# Refining a nanobody against the phosphocarrier protein HPr

A tryptophan, the only one in the target, sits on a helix at one end of the binding site. From there the site runs across β-strands where hydrophobic side chains lie among acidic ones. The target is HPr, a small bacterial protein that relays phosphoryl groups during sugar uptake, and the binder is a nanobody (VHH).

Target sequence: MREEQVTIKDEFGMHLRSIMSLVEVAKSFKSEIVVQFGDEIADGKSPWALLALGIIAGSKITLRAEGDDENEAMAKLLQLAENNFIRPEESPK

Starting nanobody: QVQLVESGGGLVQPGRSLRLSCAASGYTVRFLTKAWYRQAPGKQRELVASISFEGSTNYADSVKGRFTISRDNGKNTVYLQMNSLKPEDTAVYYCNVGGKFYWGQGTQVTVSS

Here is the predicted structure of the unmutated complex.
């Protein structure tokens, strides 16, 4: 199991586009993914569960990945979080 | 840490009922899929029932119509109502939350003919 904490840098917190980006990355891996915010934990592959967490700007969240590809999953999730949950194909260069 | 504690197992005669409970502590698990698995001696662990965050349920064919999964998010608890028990239902029953992440220690259910 991999576990990493990240800070949400987007001034509007995690909104639907940020959540969908996280979900799309998470679904590309076989590992199970969960997101903890405060005392609640949500399925990292469920947009509705993540939206319900209500993650606000400046919040710390904990990402957990468990599975055969957990190291690759965590690396991509951390890279995504560093890029403000903007996937490369979503941004013009 | 999430801790899961199962209760309600025991020895019962065929045709009787049991209600299993699983209390979660440490963190709130309302946004995770909750499930019951069982493992009979010499067999692989199998899914019995699951309930999603949205309330959608799924059951193994062998228990449909006899078992009902439910939850109480206010008590951070998931239940399994097991009616019309058969000897084939004899197993250790495990509470599961969040897929691979969180498992209870199991509770024995024995249906003696």
């Amino acid at each position: 199991m991999r576990e990493e904490q990240v800070t949400i840098k987007d001034e509007f917190g995690m909104h639907l586009r940020s959540i969908m980006s996280l979900v799309e990355v998470a679904k590309s891996f076989k590992s199970e993914i969960v997101v903890q915010f405060g005392d609640e934990i949500a399925d990292g592959k469920s947009p509705w569960a993540l939206l319900a967490l209500g993650i606000i700007a400046g919040s710390k969240i904990t990402l957990r990945a468990e599975g055969d590809d957990e190291n690759e999953a965590m690396a991509k999730l951390l890279q995504l979080a560093e890029n403000n949950f903007i996937r490369p194909e979503e941004s013009p260069k | 840490q999430v801790q899961l504690v199962e209760s309600g197992g025991g020895l019962v005669q065929p045709g009787r009922s049991l209600r299993l409970s699983c209390a979660a502590s440490g963190y709130t698990v309302r946004f995770l899929t909750k499930a019951w698995y069982r493992q009979a001696p010499g067999k692989q662990r199998e899914l019995v029932a699951s309930i999603s965050f949205e309330g959608s349920t799924n059951y193994a064919d062998s228990v449909k119509g006899r078992f009902t999964i439910s939850r109480d998010n206010g008590k951070n608890t998931v239940y399994l109502q097991m009616n019309s028990l058969k000897p084939e239902d004899t197993a250790v029953y495990y509470c599961n939350v969040g897929g691979k992440f969180y498992w209870g220690q199991g509770t024995q259910v024995t249906v003696s003919s």

Every structure and every effect on binding described here came from a computer model, not from an experiment. Residues are numbered sequentially along each chain rather than by an antibody scheme.

In the starting model, the nanobody's CDR1 loop lay along target residues D39 to A42, CDR2 faced the helix carrying W48, and CDR3 covered the strands around V34 and R64. Each step applied mutations to the parent, meaning the best design up to that point, and was judged against it. All mutations are in the nanobody.

## 1. L32F/E54R

L32 in CDR1 rested against the target's I41 and A42, while E54 in CDR2 only grazed its S46 and W48. This step enlarged the first and reversed the charge of the second.

The variant was far less likely to bind, by the model, and was discarded. It could not be placed reliably on HPr, so there were no new contacts to read. A phenylalanine ring may have been too bulky against the strand, but the arginine could also have been responsible.

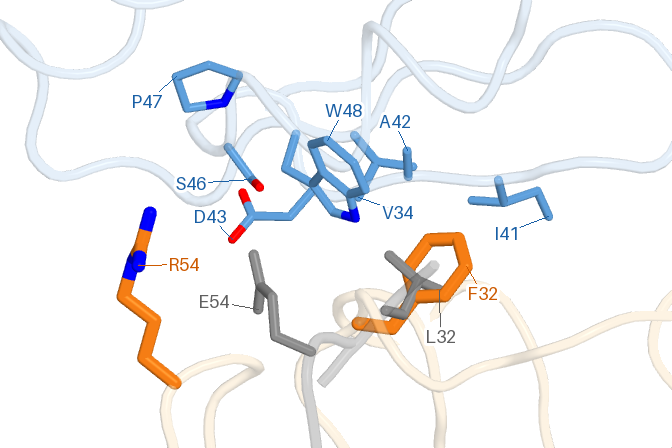
L32F/E54R near the target's I41, A42, S46 and W48, with old side chains in gray, new ones in orange and target residues in blue. These views use one predicted model apiece and draw its polar contacts as dashes; the discussion ignores those that don't recur across predictions.

## 2. F101E

F101 in CDR3 lay across the target's M1, E32, I33, V34, R64, A65 and E66. Glutamate replaced its ring with a negative charge.

Predicted binding was sharply reduced, and the parent stayed. No trustworthy arrangement of the complex emerged. Although R64 offered a positive charge, glutamate presumably gave up a broad nonpolar contact and risked repulsion from E32 and E66.

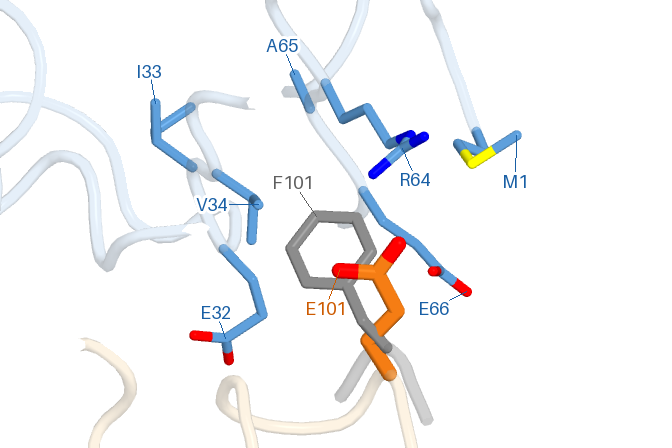
F101E with the target's E32, V34, R64 and E66.

## 3. K100S

The neighboring CDR3 residue, K100, leaned on the target's E32 and E66. Serine shortened it and removed its charge.

Predicted binding was essentially unchanged, so lysine was retained. Serine made only glancing contact with the same glutamates, suggesting that lysine had contributed little. Opposite charges lying close together need not add much, particularly where water can screen them.

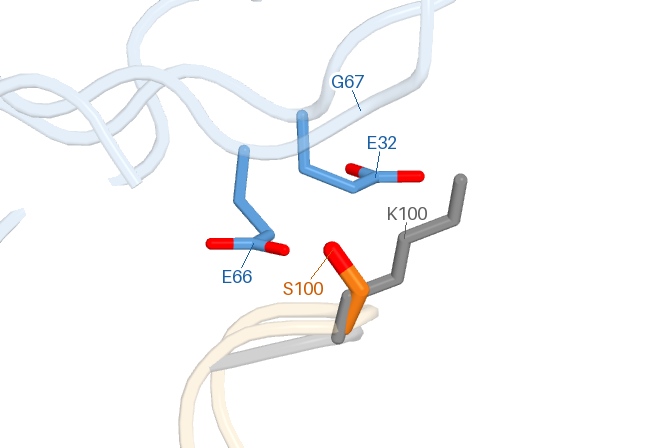
K100S beside the target's E32 and E66.

## 4. Y27L/F53N

Y27 in CDR1 touched the target's Q36, D39 and I41, and F53 in CDR2 sat against its W48 and A49. Both aromatic residues gave way to smaller ones.

The result was expected to be a stronger binder and became the parent. L27 kept the tyrosine's partners, whereas N53 merely brushed D43, S46 and A49. Smaller side chains may have let the loops settle more comfortably, but the contacts did not explain the gain or show which mutation supplied it.

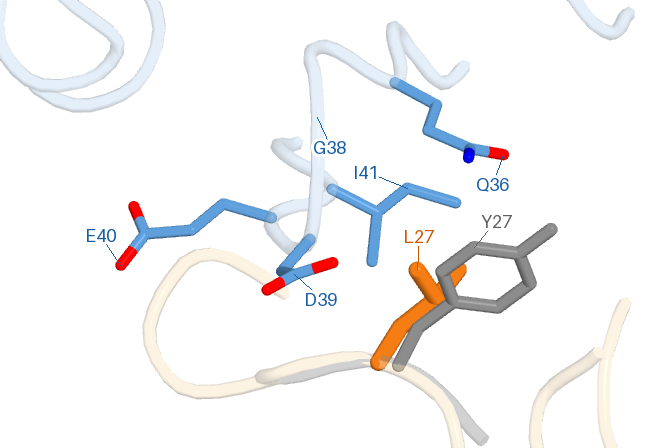
Y27L with the target's Q36, D39 and I41.

## 5. G99I

G99 in CDR3, lacking a side chain, scarcely reached the target's E32. Isoleucine added a branched hydrocarbon group.

Predicted binding improved, and the mutation was carried forward. I99 now pressed against E32. Even a charged residue has methylene groups that a nonpolar neighbor can cover, which probably helped here. Replacing glycine may also have steadied the loop.

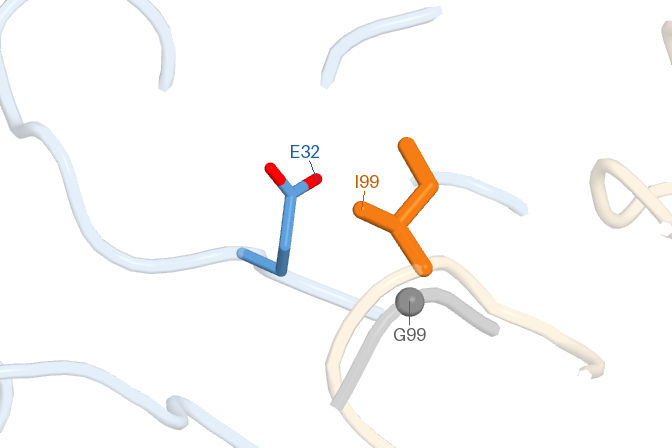
G99I next to the target's E32.

## 6. T28R/F31L

In CDR1, T28 formed backbone hydrogen bonds with the target's D39 and I41 and touched E40. F31 contacted A42, A49, A52 and L53, and its backbone bonded to that of D43.

This pair of mutations made the design more likely to bind, by the model, and it took over as the parent. The backbone bonds survived. R28 added contact with D39, bringing positive charge to an acidic stretch, although no salt bridge was seen. L31 kept the phenylalanine's partners and also reached W48, perhaps because leucine fitted better against the helix. Either mutation, or both, could have produced the gain.

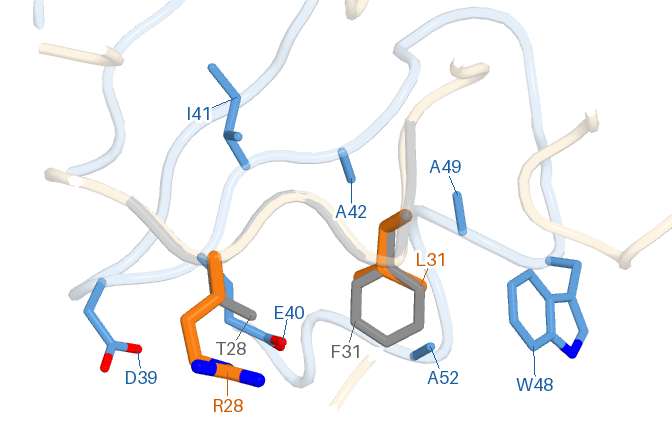
T28R/F31L with the target's D39, E40, A42, W48 and A52.

## 7. F101W

F101 still spanned the patch formed by the target's M1, E32 to V34 and R64 to E66. Tryptophan offered a larger aromatic surface.

The variant was expected to be a much weaker binder and was set aside. W101 reached most of the patch but missed I33. Elsewhere, the nanobody's L32 lost the target's V34, and K100 lost E66. The larger ring probably sat differently and displaced its neighbors, so aromatic character alone seemed insufficient.

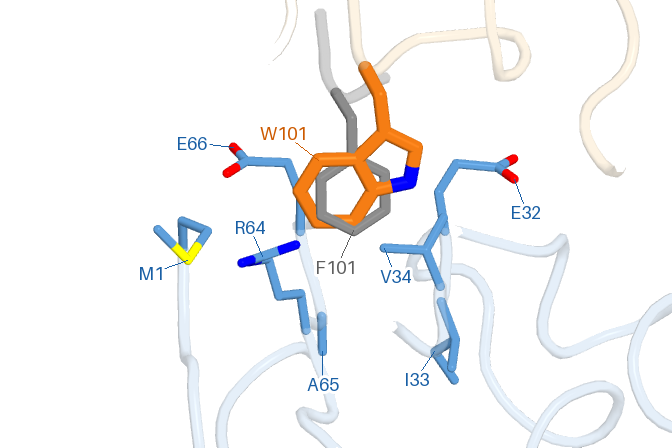
F101W with the target's I33, V34, R64 and E66.

## 8. V29M

V29 in CDR1 had only marginal contact with the target's I41. Methionine is longer and more flexible.

Predicted binding fell steeply, so valine remained. M29 found no lasting partner, L27 came away from the target's Q36 and D39, and R28 lost its backbone bond to I41. Valine probably supported the shape of CDR1, showing how a residue with little direct contact can still matter.

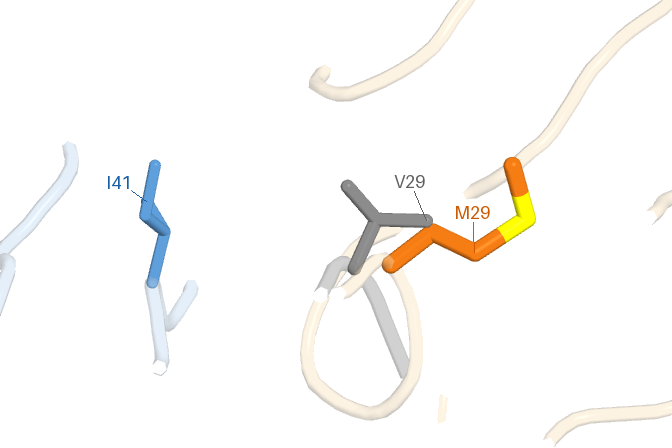
V29M near the target's I41.

## 9. Y102A

Y102 in CDR3 lay against the target's I41. Alanine cut it back to a methyl group.

By the model, this design was much less likely to bind, and it was dropped. A102 made no consistent contact with HPr. The adjacent F101 picked up I41 but left M1, E32 and I33, as though it had slid toward the vacated space. Tyrosine may therefore have both covered I41 and held F101 in position.

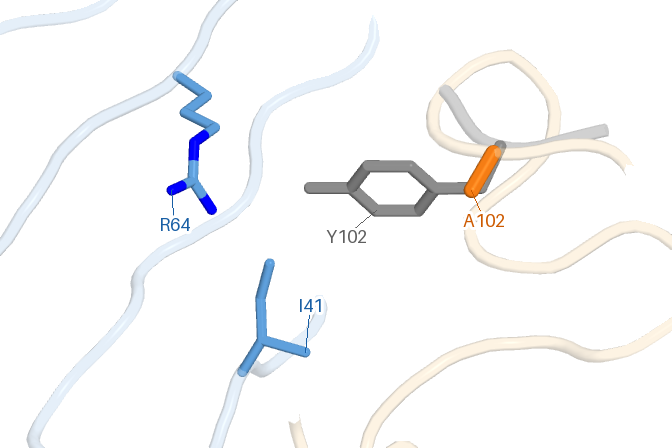
Y102A with the target's I41 and R64.

## 10. L27Y/N53F

L27 touched the target's Q36, D39 and I41, and N53 had by now come to rest on W48. This step restored the original aromatic residues at both positions.

Predicted binding was reduced, and the parent was kept. Y27 had the same partners as leucine and F53 contacted W48 and A49, but the nanobody's L31 and E54 both lost W48. Phenylalanine may have crowded them away from the tryptophan. The result agreed with step 4, again without separating the two positions.

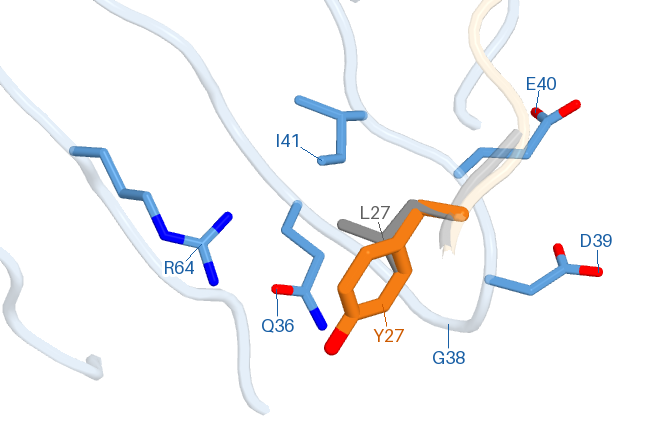
L27Y with the target's Q36, D39 and I41.

## 11. L27I/Y102S

L27 met the target's Q36, D39 and I41 from CDR1, while Y102 met I41 from CDR3. The first became its β-branched isomer and the second a small polar residue.

A far weaker binder was expected, and neither mutation was kept. The model gave no dependable binding position. Given step 9, losing the tyrosine ring was a plausible cause, leaving the effect of isoleucine unknown.

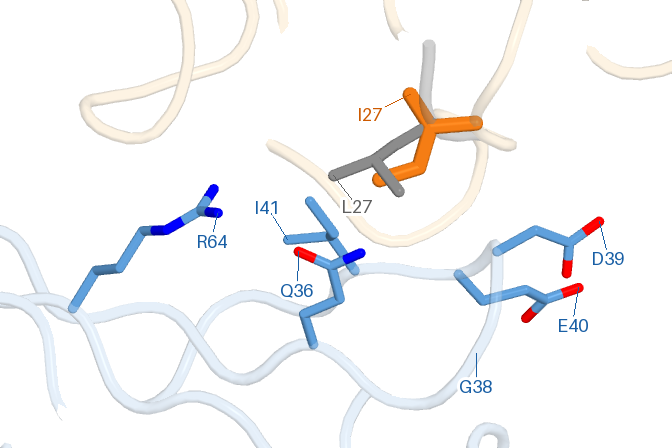
L27I with the target's Q36, D39 and I41.

## 12. F101N

Here F101, with its broad footprint from the target's M1 across V34 to E66, became a small, neutral amide.

Predicted binding was greatly reduced, and phenylalanine stayed. N101 held on to V34 alone, and K100 lost E66. Y102 gained contact and a hydrogen bond with the target's R64, which did not compensate. Asparagine was probably too small and polar to cover the patch.

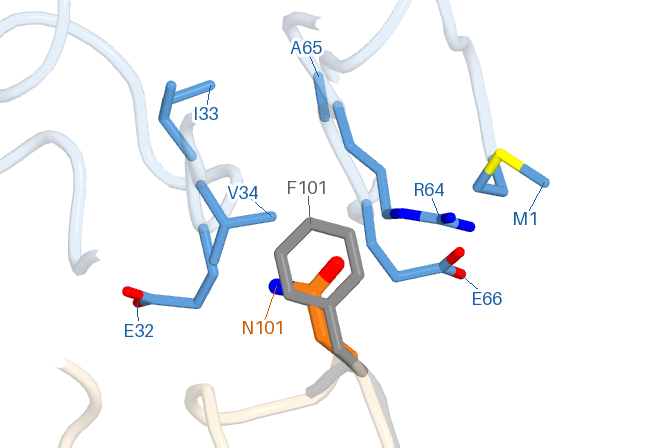
F101N with the target's E32, V34, R64 and E66.

## 13. R30T/F101Q

R30 in CDR1 formed a salt bridge with the target's E40, and F101 covered the patch around V34. Both were exchanged for neutral polar residues.

The model made this variant far less likely to bind, so it went no further. T30 hardly reached E40, while Q101 touched V34 and hydrogen-bonded to the backbone of E32. New hydrogen bonds also linked K100's backbone to E32 and Y102 to R64, but K100 lost E66. These polar gains apparently could not replace the ring and the salt bridge, whose separate costs were unresolved.

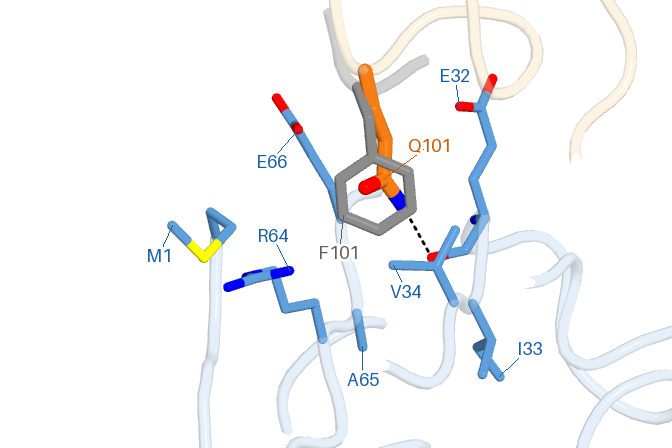
F101Q with the target's E32, V34, R64 and E66.

## 14. R30G/F101L

Glycine removed the R30 side chain that paired with the target's E40. Leucine replaced the F101 ring over V34 and its neighbors while keeping that position hydrophobic.

Predicted binding dropped heavily, and the parent stood. The complex was too uncertain for contacts to be assigned. Leucine may have lacked the ring's flat shape, but the missing salt bridge or a looser CDR1 could also explain the loss.

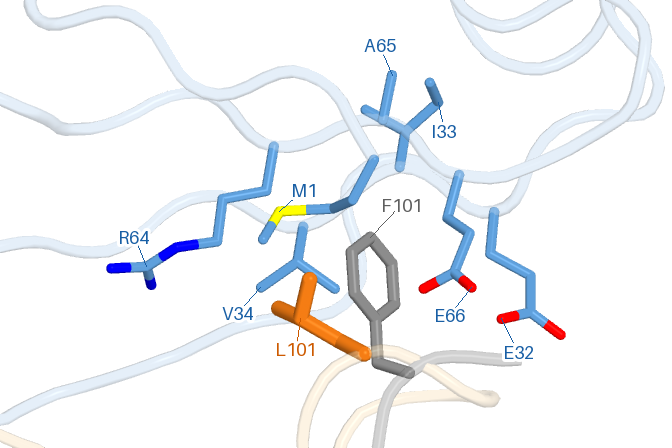
F101L with the target's I33, V34, R64 and E66.

## 15. R30W/L32F

R30 was paired with the target's E40, and L32 in this parent nestled against V34, I41, A42 and D43. Both CDR1 positions became aromatic.

The design was expected to be a much weaker binder and was not adopted. Again the model settled on no reliable complex. Tryptophan could not form the salt bridge, and phenylalanine may have overfilled leucine's space, as suspected in step 1.

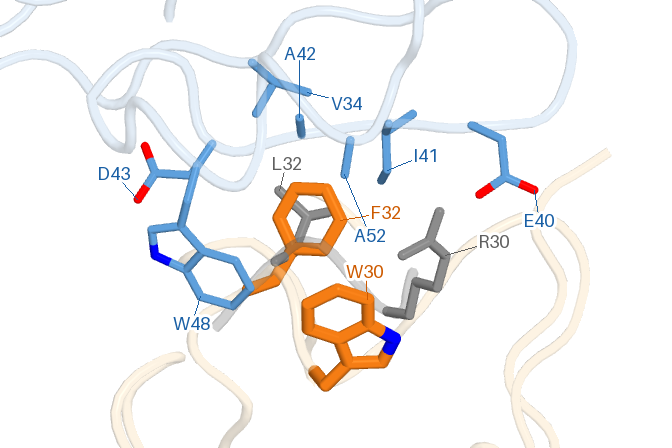
R30W/L32F with the target's V34, E40, I41 and A42.

## 16. R28K/L32Y

R28 touched the target's D39 and E40 and bonded through its backbone to D39 and I41. L32 lay against V34 and I41 to D43. Lysine preserved the charge at 28, while tyrosine put a ring at 32.

Predicted binding was severely reduced, with no credible placement on HPr, and the parent was retained. Lysine was the milder change, so suspicion fell on tyrosine. Every variant with a ring at 32 had fared badly, though each also carried another mutation.

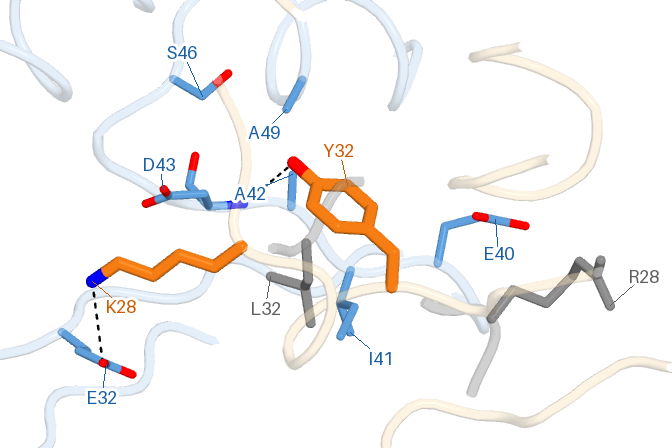
R28K/L32Y with the target's E40, I41, A42 and D43.

## What this HPr surface asks of a binder

The best design came from step 6 and carried Y27L/T28R/F31L/F53N/G99I. It had a confidently modelled interface and was expected to be a much stronger binder than the starting nanobody.

Final nanobody: QVQLVESGGGLVQPGRSLRLSCAASGLRVRLLTKAWYRQAPGKQRELVASISNEGSTNYADSVKGRFTISRDNGKNTVYLQMNSLKPEDTAVYYCNVGIKFYWGQGTQVTVSS

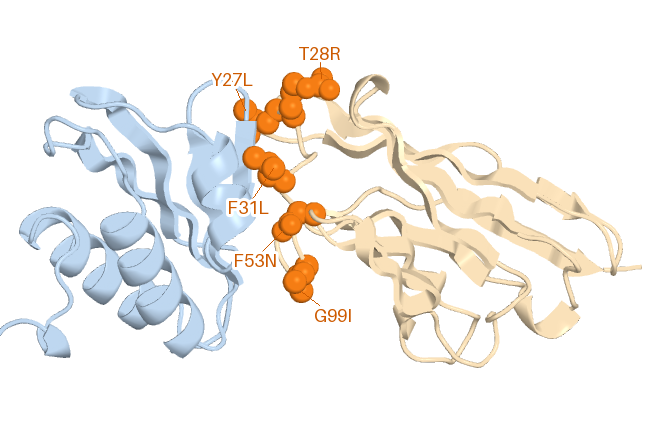
The final complex, with HPr in pale blue, the nanobody in pale orange and the side chains that differ from the start as orange spheres.

In CDR3, the predictions favored phenylalanine at 101 over the target's V34 and its surroundings, supported by tyrosine at 102 against I41. Isoleucine at 99 was preferred to glycine beside E32, while position 100 accepted either lysine or serine.

In CDR1, they favored backbone pairing with the target's D39, I41 and D43, with valine at 29 apparently supporting the loop. The best model had arginines at 28 and 30 facing the acidic D39 and E40, and leucines at 27, 31 and 32 against the strands and helix. In CDR2, asparagine at 53 sat beside W48. The evidence for these arginines, leucines and asparagine came only from paired mutations.

The predictions argued against polar, charged or larger replacements for F101, a small residue at 102 and methionine at 29. Less directly, they disfavored rings at 32, the aromatic pair at 27 and 53, and losing the salt bridge from the nanobody's R30 to the target's E40.